The starting design was a 66-residue helical minibinder set against a Rho termination factor-like N-terminal domain-containing protein from Actinomycetota. All structures and binding effects described here were computed, and none was measured.

Target sequence: MPKTDEKGAPVKSELPDTIKRSSAKAQRTFAEAHDAALREYGSEQRAHRVAYSALKHSYEKVGDHWETKSQRGPSDSRDESGGPNPSGTSAGGVDANASKSHLMDVARRLEIRGRSRMRKAELVDAIEDANRRATRKARKTS

Starting binder sequence: SDDERDDRFLALVKVFVKLVGKIRKSGLSKEEQAIQLKRLMNSMKDYFAEFGMSPDDMKEIVGDDD

Co-folded model of the target and the binder:
Amino acid sequence: MPKTDEKGAPVKSELPDTIKRSSAKAQRTFAEAHDAALREYGSEQRAHRVAYSALKHSYEKVGDHWETKSQRGPSDSRDESGGPNPSGTSAGGVDANASKSHLMDVARRLEIRGRSRMRKAELVDAIEDANRRATRKARKTS
Amino acid sequence: SDDERDDRFLALVKVFVKLVGKIRKSGLSKEEQAIQLKRLMNSMKDYFAEFGMSPDDMKEIVGDDD
Repeated sequence: MPKTDEKGAPVKSELPDTIKRSSAKAQRTFAEAHDAALREYGSEQRAHRVAYSALKHSYEKVGDHWETKSQRGPSDSRDESGGPNPSGTSAGGVDANASKSHLMDVARRLEIRGRSRMRKAELVDAIEDANRRATRKARKTS
Repeated sequence: SDDERDDRFLALVKVFVKLVGKIRKSGLSKEEQAIQLKRLMNSMKDYFAEFGMSPDDMKEIVGDDD
């Protein structure tokens, strides 16, 4: 299903709920990438994948919505994982390349307990879990 | 500005997706399509690298392995 109208603006009723709760720029990123891929690939499954890949480049999932990735942590991405630089944002939308400091700030905002004792990889997993819970909770309140 | 950067990134993604689709619809054999897709990715990897995207991220956008 197309995610942009004839004028190229996002069709909000066609957006996933987490994207609807996000900024206009996040909505546009998702919708435009989706429809470009749908037009060229002819596959909803591939269009969906392209849309999230484009979104995850600039945005990270925090709770039940997407926010612009931090601009202040990326210098740490080359050696922060304790090995080769891990590929980008996780399937759940967590920015695994972000600094541990940034992931700690996200974890604090999500009220994740025990966050001060977690390694970077543990923070990523915990944030993914908290995001899933927040997304399920947001759906129940509608 | 951040808006201009986002617009340039979206334009880059749209061009890349269009060129991938053109190769897929070309009538070339699967072997030749793979060669042309590799050439396309190599030709555009520096553009995507300016936006912090790796070749693995580009493979996600290509979607050919499905």

The binder's first helix lay along a helical face of the target, with Leu10, Val17 and Val20 supplying nonpolar contacts. Around them, binder Asp3, Asp7, Lys14 and Lys25 formed salt bridges with target Lys25, Arg28, Glu32 and Glu40, respectively. Phe51 in the binder's second helix and Ile61 in its third added contacts at target His57, Tyr41 and Val50. Each variant was made from the baseline, the best design at that point, and compared with it.

The first variant changed aspartate 7 to glutamate, lengthening the side chain paired with target Arg28. In predicted binding, this was neither a gain nor a loss. Glu7 found no lasting partner, suggesting that the salt bridge contributed little.

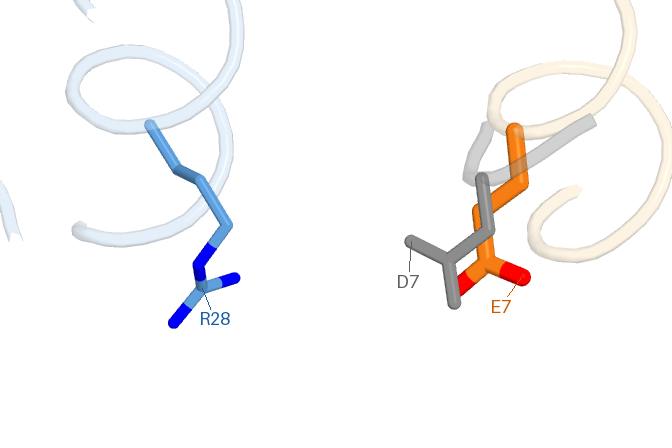
Aspartate 7 to glutamate near target Arg28, with the old side chain gray, the new one orange and target residues blue. Dashes in these pictures mark polar contacts in a single prediction; the text goes by what most predictions agree on, which may be fewer bonds.

The second variant combined valine 13 to phenylalanine with lysine 18 to aspartate. The valine had grazed target Val50, and the lysine had rested against target Glu40. The pair made for a worse predicted binder, whose placement was uncertain. Crowding by the ring or repulsion between the aspartate and Glu40 could have been responsible.

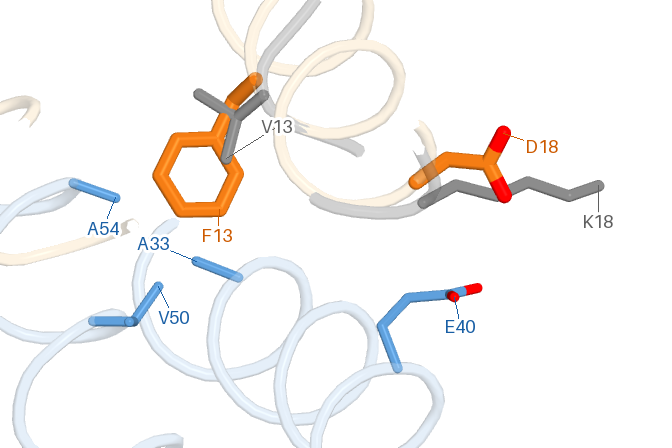
Valine 13 to phenylalanine and lysine 18 to aspartate, with target Ala33, Glu40, Val50 and Ala54.

Aspartate 7 to glutamate was then paired with phenylalanine 9 to histidine, at a first-helix position lying against target Ala54 and His57. The modelled interaction roughly matched that of the baseline. Glu7 again lost the bridge to Arg28, while His9 kept both neighbours, so a smaller, more polar ring appeared adequate there.

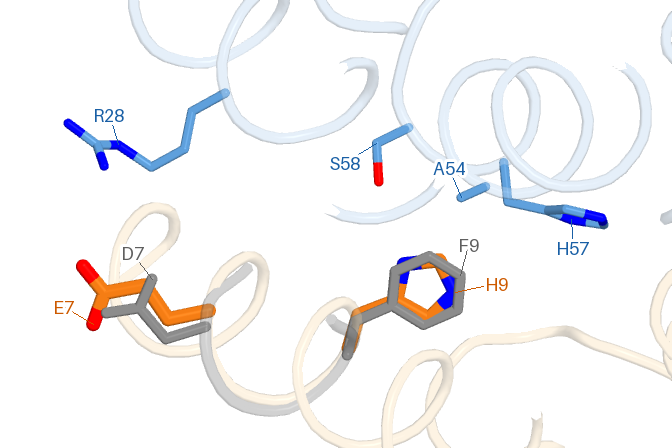
Phenylalanine 9 to histidine and aspartate 7 to glutamate, with target Arg28, Ala54, His57 and Ser58.

Next came phenylalanine 51 to tryptophan and glutamate 60 to tryptophan. Phe51 had shared a backbone hydrogen bond with target His57, and third-helix Glu60 had brushed target Ser53. Predicted binding took a step backward. Trp60 settled against target Arg49, but Trp51 lost the hydrogen bond, which may have outweighed the added packing.

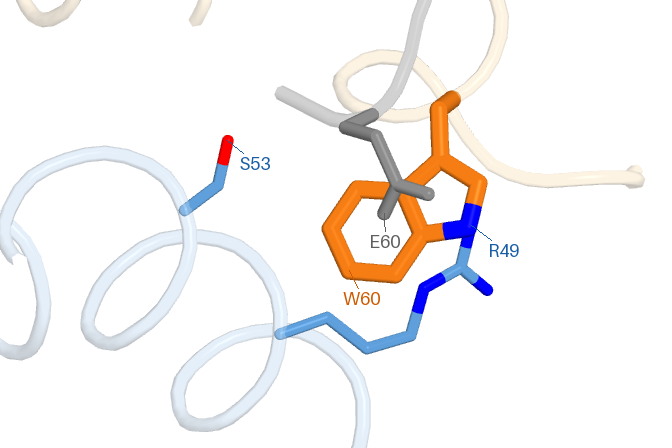
Glutamate 60 to tryptophan, with target Arg49 and Ser53.

Another variant joined valine 17 to tyrosine with glutamate 60 to serine. The glutamate had only skimmed the target, whereas the valine nestled among target Ala37, Glu40 and Tyr41. The result was a far worse predicted binder that could not be placed reliably. A tyrosine plausibly overfilled the valine's space, although the serine's share was unknown.

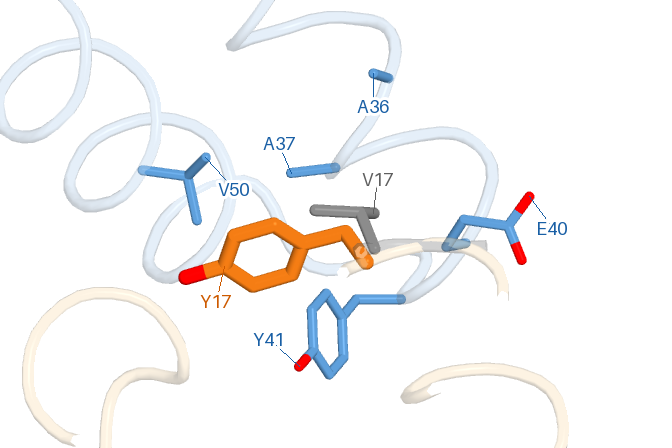
Valine 17 to tyrosine, with target Ala36, Ala37, Glu40, Tyr41 and Val50.

Aspartate 2 to glutamate and valine 62 to methionine altered residues in slight contact with target Lys25 and Tyr41, respectively. The computed interaction was about as strong as the baseline's. Both contacts stayed marginal, with Glu2 also brushing target Arg72, so the extra length apparently bought little.

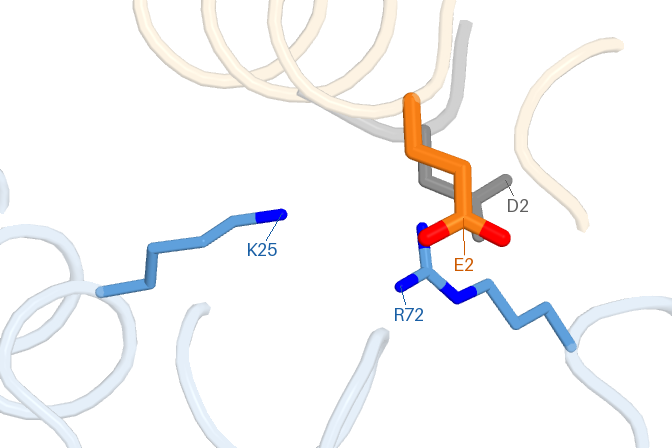
Aspartate 2 to glutamate, with target Lys25 and Arg72.

Phenylalanine 9 to histidine, beside target Ala54 and His57, returned together with arginine 24 to glutamine. Arg24, late in the first helix, had stood close to the similarly charged target Arg46. Predicted binding improved, and both mutations entered the baseline. His9 retained Ala54, while Gln24 and the backbone of binder Val62 hydrogen-bonded to Arg46. Replacing repulsion with a hydrogen bond was the likeliest explanation, given the earlier neutral variant containing His9, but the glutamine was never tested alone.

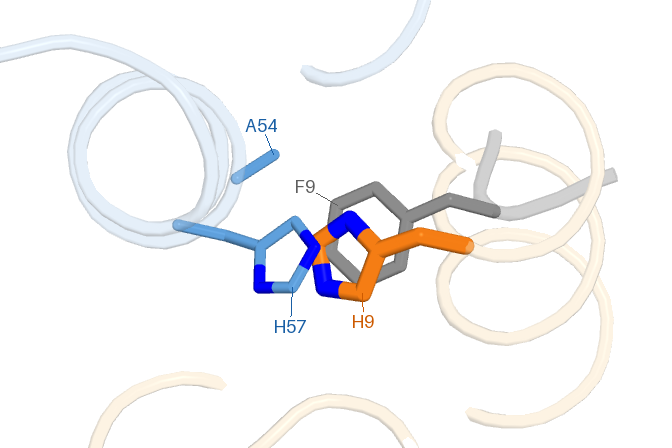
Phenylalanine 9 to histidine, with target Ala54 and His57.

On this baseline, valine 17 to tyrosine was combined with aspartate 57 to tryptophan. Val17 now touched target Val50 as well as Ala37, Glu40 and Tyr41, while third-helix Asp57 just reached target Ser53. The binder was predicted to be much worse, and no dependable arrangement emerged. A similar result with a different companion mutation strengthened the suspicion that Tyr17 was too large.

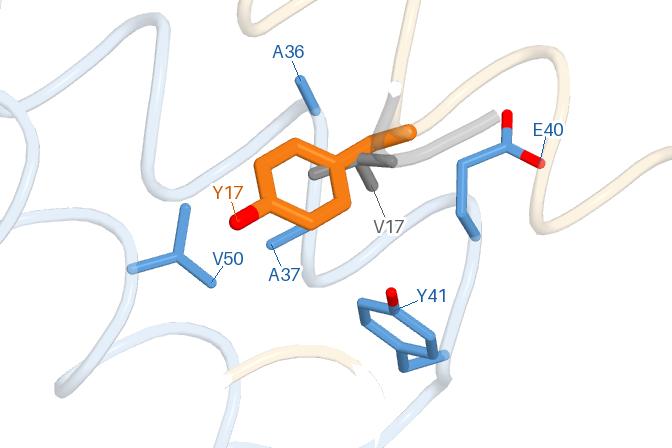
Valine 17 to tyrosine, shown with target Ala36, Ala37, Glu40, Tyr41 and Val50.

The following variant carried leucine 10 to tyrosine and valine 17 to phenylalanine. Leu10 had lain against target Glu32 and Ala33, about two helical turns from the valine's niche by Ala37. The modelled interaction was far weaker, with no trustworthy binding position. Since phenylalanine lacks a hydroxyl, bulk seemed the common difficulty at position 17, though Tyr10 may also have interfered.

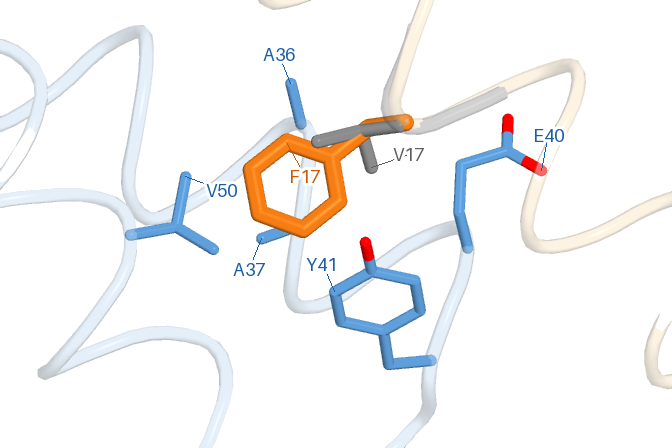
Valine 17 to phenylalanine, laid onto the earlier design's pose, with target Ala36, Ala37, Glu40, Tyr41 and Val50.

Aspartate 57 to glutamate extended the residue that had grazed target Ser53. Predicted binding neither rose nor fell appreciably. Glu57 brushed target Ser87 and Gly88 instead, seemingly exchanging one marginal contact for others.

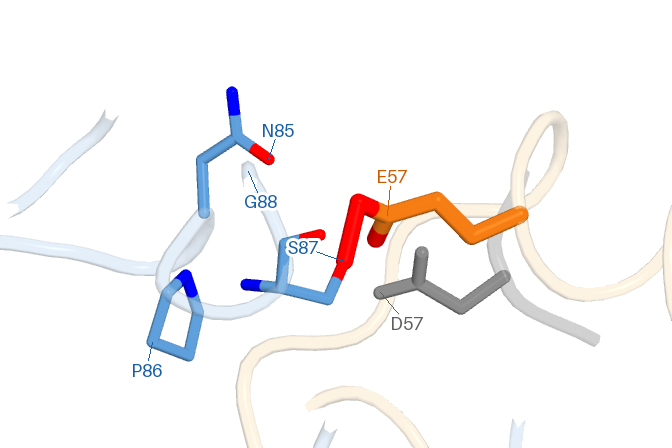
Aspartate 57 to glutamate, with target Asn85, Pro86, Ser87 and Gly88.

Aspartate 3 to arginine was tested with isoleucine 61 to valine. Asp3 had held target Lys25 by a salt bridge and a backbone hydrogen bond; Ile61 had leaned on target Val50 and shared a backbone hydrogen bond with Tyr41. Together the mutations made for a much worse predicted binder. Arg3 scarcely met the lysine, and Val61 kept Val50 but lost the bond to Tyr41. Charge reversal and reduced nonpolar bulk may both have cost more than new hydrogen bonds elsewhere repaid.

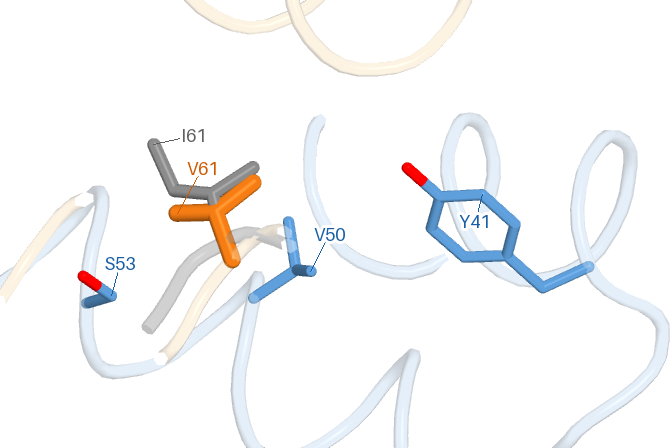
Isoleucine 61 to valine, with target Tyr41, Val50 and Ser53.

Aspartate 7 to tyrosine and glycine 52 to tryptophan replaced an acid now paired with target Lys25 and a loop residue with no stable target contact. The computed interaction was far weaker than the baseline's. Tyr7 had no steady partner, while Trp52 met target Pro74 and made a backbone hydrogen bond with His57. These contacts did not readily explain so large a loss, though removing a glycine can strain a loop.

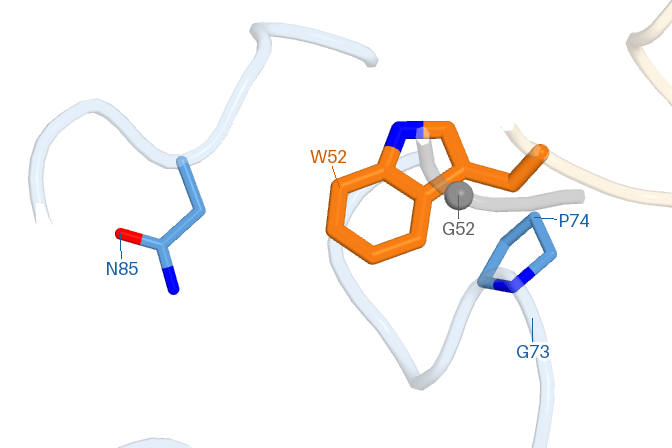
Glycine 52 to tryptophan, with target Gly73, Pro74 and Asn85.

Aspartate 3 to tryptophan, made alone, changed the residue bonded to target Lys25. It was a step backward in predicted binding. The ring lay against the lysine, but the salt bridge and hydrogen bond were gone. Read alongside the arginine variant, this implied that the acid mattered here.

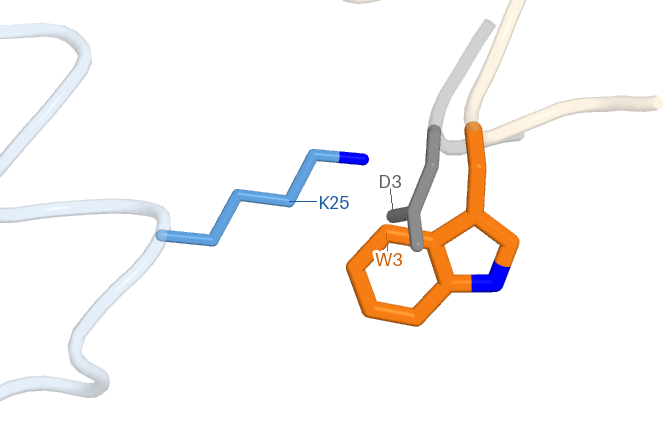
Aspartate 3 to tryptophan, with target Lys25.

Lysine 25 to arginine was next combined with glutamate 60 to lysine. The binder's Lys25 had formed a salt bridge with target Glu40, and Glu60 had lightly touched target Arg49. This made for a better predicted binder, and both mutations were carried forward. Arg25 kept the bridge and restored a hydrogen bond to the Glu40 backbone that had lapsed in the baseline. Lys60 only skimmed target Arg49, Val50 and Ser53, while binder Gly63 gained a backbone hydrogen bond with Arg49. The added bonds may have helped, but neither mutation could be credited separately.

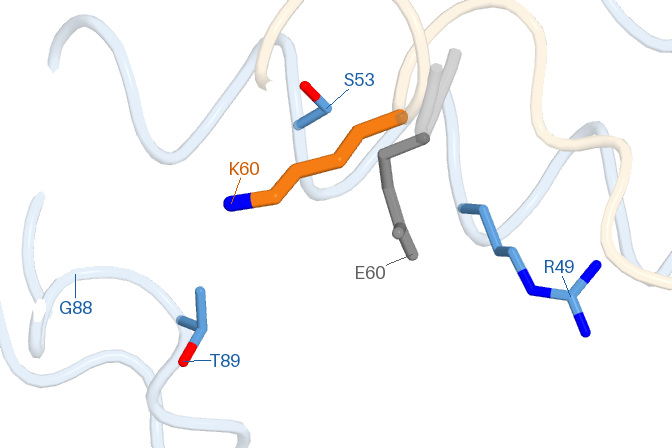
Glutamate 60 to lysine, with target Arg49, Ser53, Gly88 and Thr89.

Aspartate 7 to glutamate was repeated on the new baseline, where Asp7 bridged both target Lys25 and Arg28. The modelled interaction was of much the same strength. Glu7 kept only Arg28, again suggesting that this acid's exact pairing mattered little.

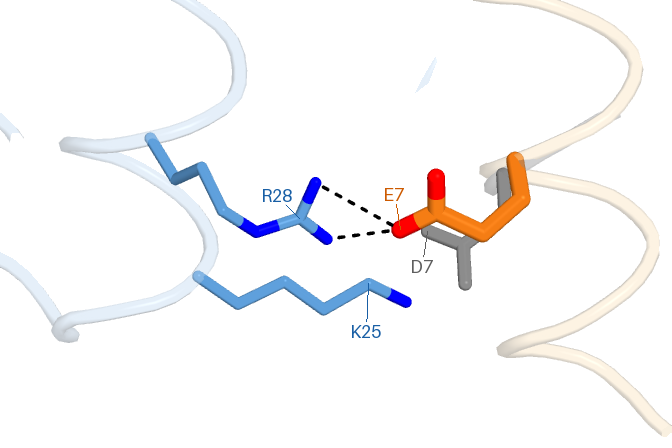
Aspartate 7 to glutamate, with target Lys25 and Arg28.

Glycine 63 to aspartate added a side chain to the loop residue whose backbone bonded with target Arg49. Predicted binding declined. That bond survived, but binder Ile61 lost its backbone hydrogen bond with target Tyr41, while contacts appeared elsewhere. The glycine's flexibility may have helped seat the end of the third helix.

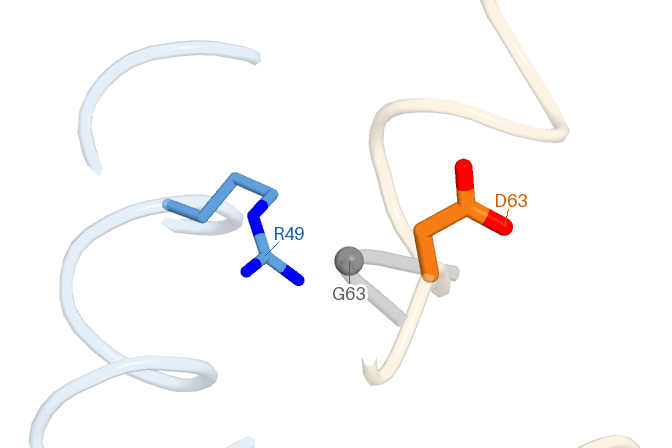
Glycine 63 to aspartate, with the old binder laid onto the new pose beside target Arg49.

Isoleucine 61 to phenylalanine enlarged the third-helix residue in contact with target Val50 and Tyr41. The binder was predicted to be better, and this variant became the baseline. Phe61 preserved the backbone hydrogen bond with Tyr41 and shifted its packing to target Ser53 and Ala54. Those small side chains probably left room for a ring, a reading compatible with the poor showing of the variant containing Val61.

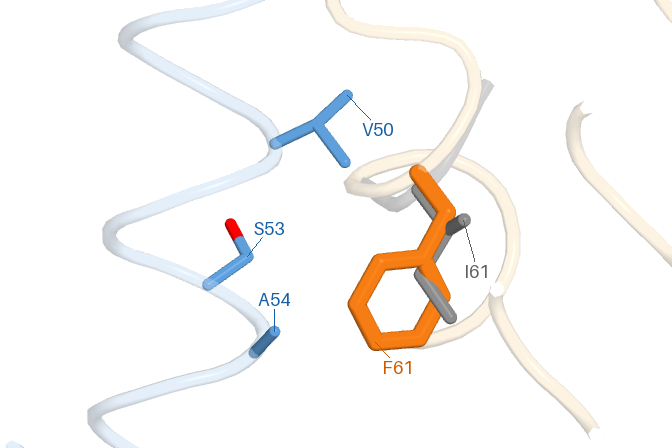
Isoleucine 61 to phenylalanine, with target Val50, Ser53 and Ala54.

Aspartate 7 to glutamate was then joined by glutamate 50 to aspartate. Asp7 had paired with target Lys25, and second-helix Glu50 had brushed target Pro74 and Ser75. The computed interaction roughly equalled the baseline's. Asp50 lost steady contact, Glu7 turned to target Arg28, and binder Asp6 took up Lys25, suggesting that neighbouring acids could cover for one another.

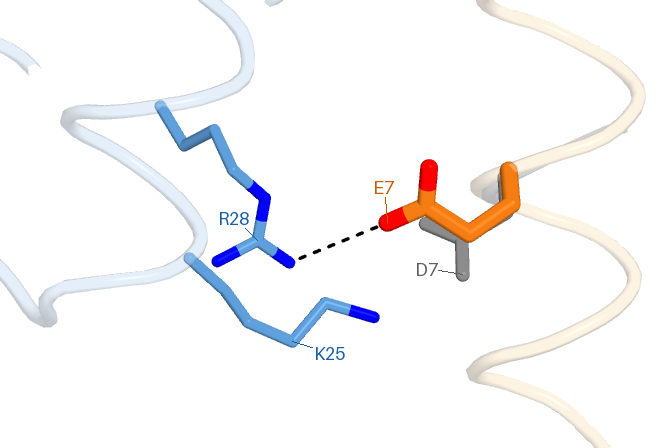
Aspartate 7 to glutamate, shown beside target Lys25 and Arg28.

Leucine 10 to phenylalanine placed a ring where the leucine had rested on target Glu32 and Ala33. This set predicted binding back. Phe10 kept both neighbours, but binder Lys14 lost its packing and salt bridge with Glu32, and Asp6 replaced Asp7 as the partner of target Lys25. As the variant containing Tyr10 had hinted, extra bulk here probably disturbed the seating of the first helix.

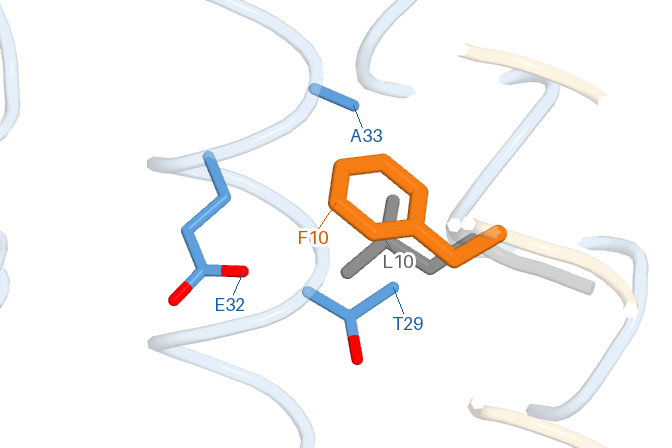
Leucine 10 to phenylalanine, with target Thr29, Glu32 and Ala33.

The best design overall therefore carried phenylalanine 9 to histidine, arginine 24 to glutamine, lysine 25 to arginine, glutamate 60 to lysine and isoleucine 61 to phenylalanine. It was predicted to bind far better than the starting design, with a confidently modelled interface.

Final binder sequence: SDDERDDRHLALVKVFVKLVGKIQRSGLSKEEQAIQLKRLMNSMKDYFAEFGMSPDDMKKFVGDDD

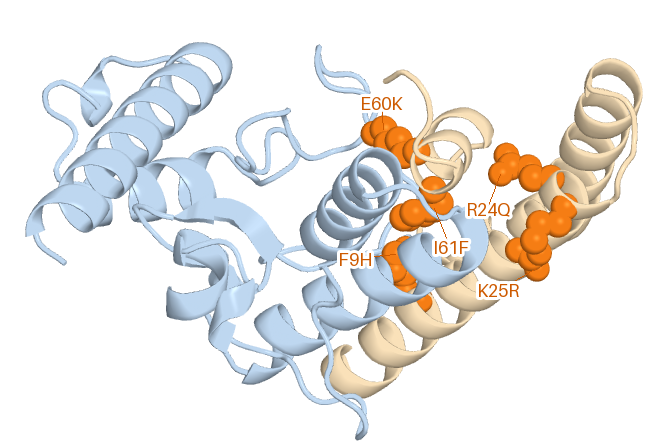
The whole final complex, with the target pale blue, the binder pale orange and side chains that differ from the start as orange spheres.

For this target, the predictions favored modest aliphatic side chains along the binder's first helix, with Leu10 against target Glu32 and Ala33, Val17 among Ala37, Glu40 and Tyr41, and Val20 against Tyr41. An aromatic residue suited binder position 61, over target Ser53 and Ala54, while His9 and Phe51 lay against target His57. Around this core, the favored design matched the target's charges: binder Asp3 faced target Lys25, Asp2 and Asp6 faced Arg72, Lys14 faced Glu32, and Arg25 faced Glu40. Neutral Gln24 hydrogen-bonded to target Arg46, Lys60 did so to target Ser87, and backbone hydrogen bonds tied binder residues 61 to 63 to target Tyr41, Arg46 and Arg49. Either acid served at binder position 7.

The predictions weighed against enlarging Leu10 to a ring, giving up the acid at position 3 or replacing Gly63 with aspartate. On the evidence of paired mutations only, they also disfavored aromatic residues at position 17, tryptophan at position 52 and a positive charge facing target Arg46.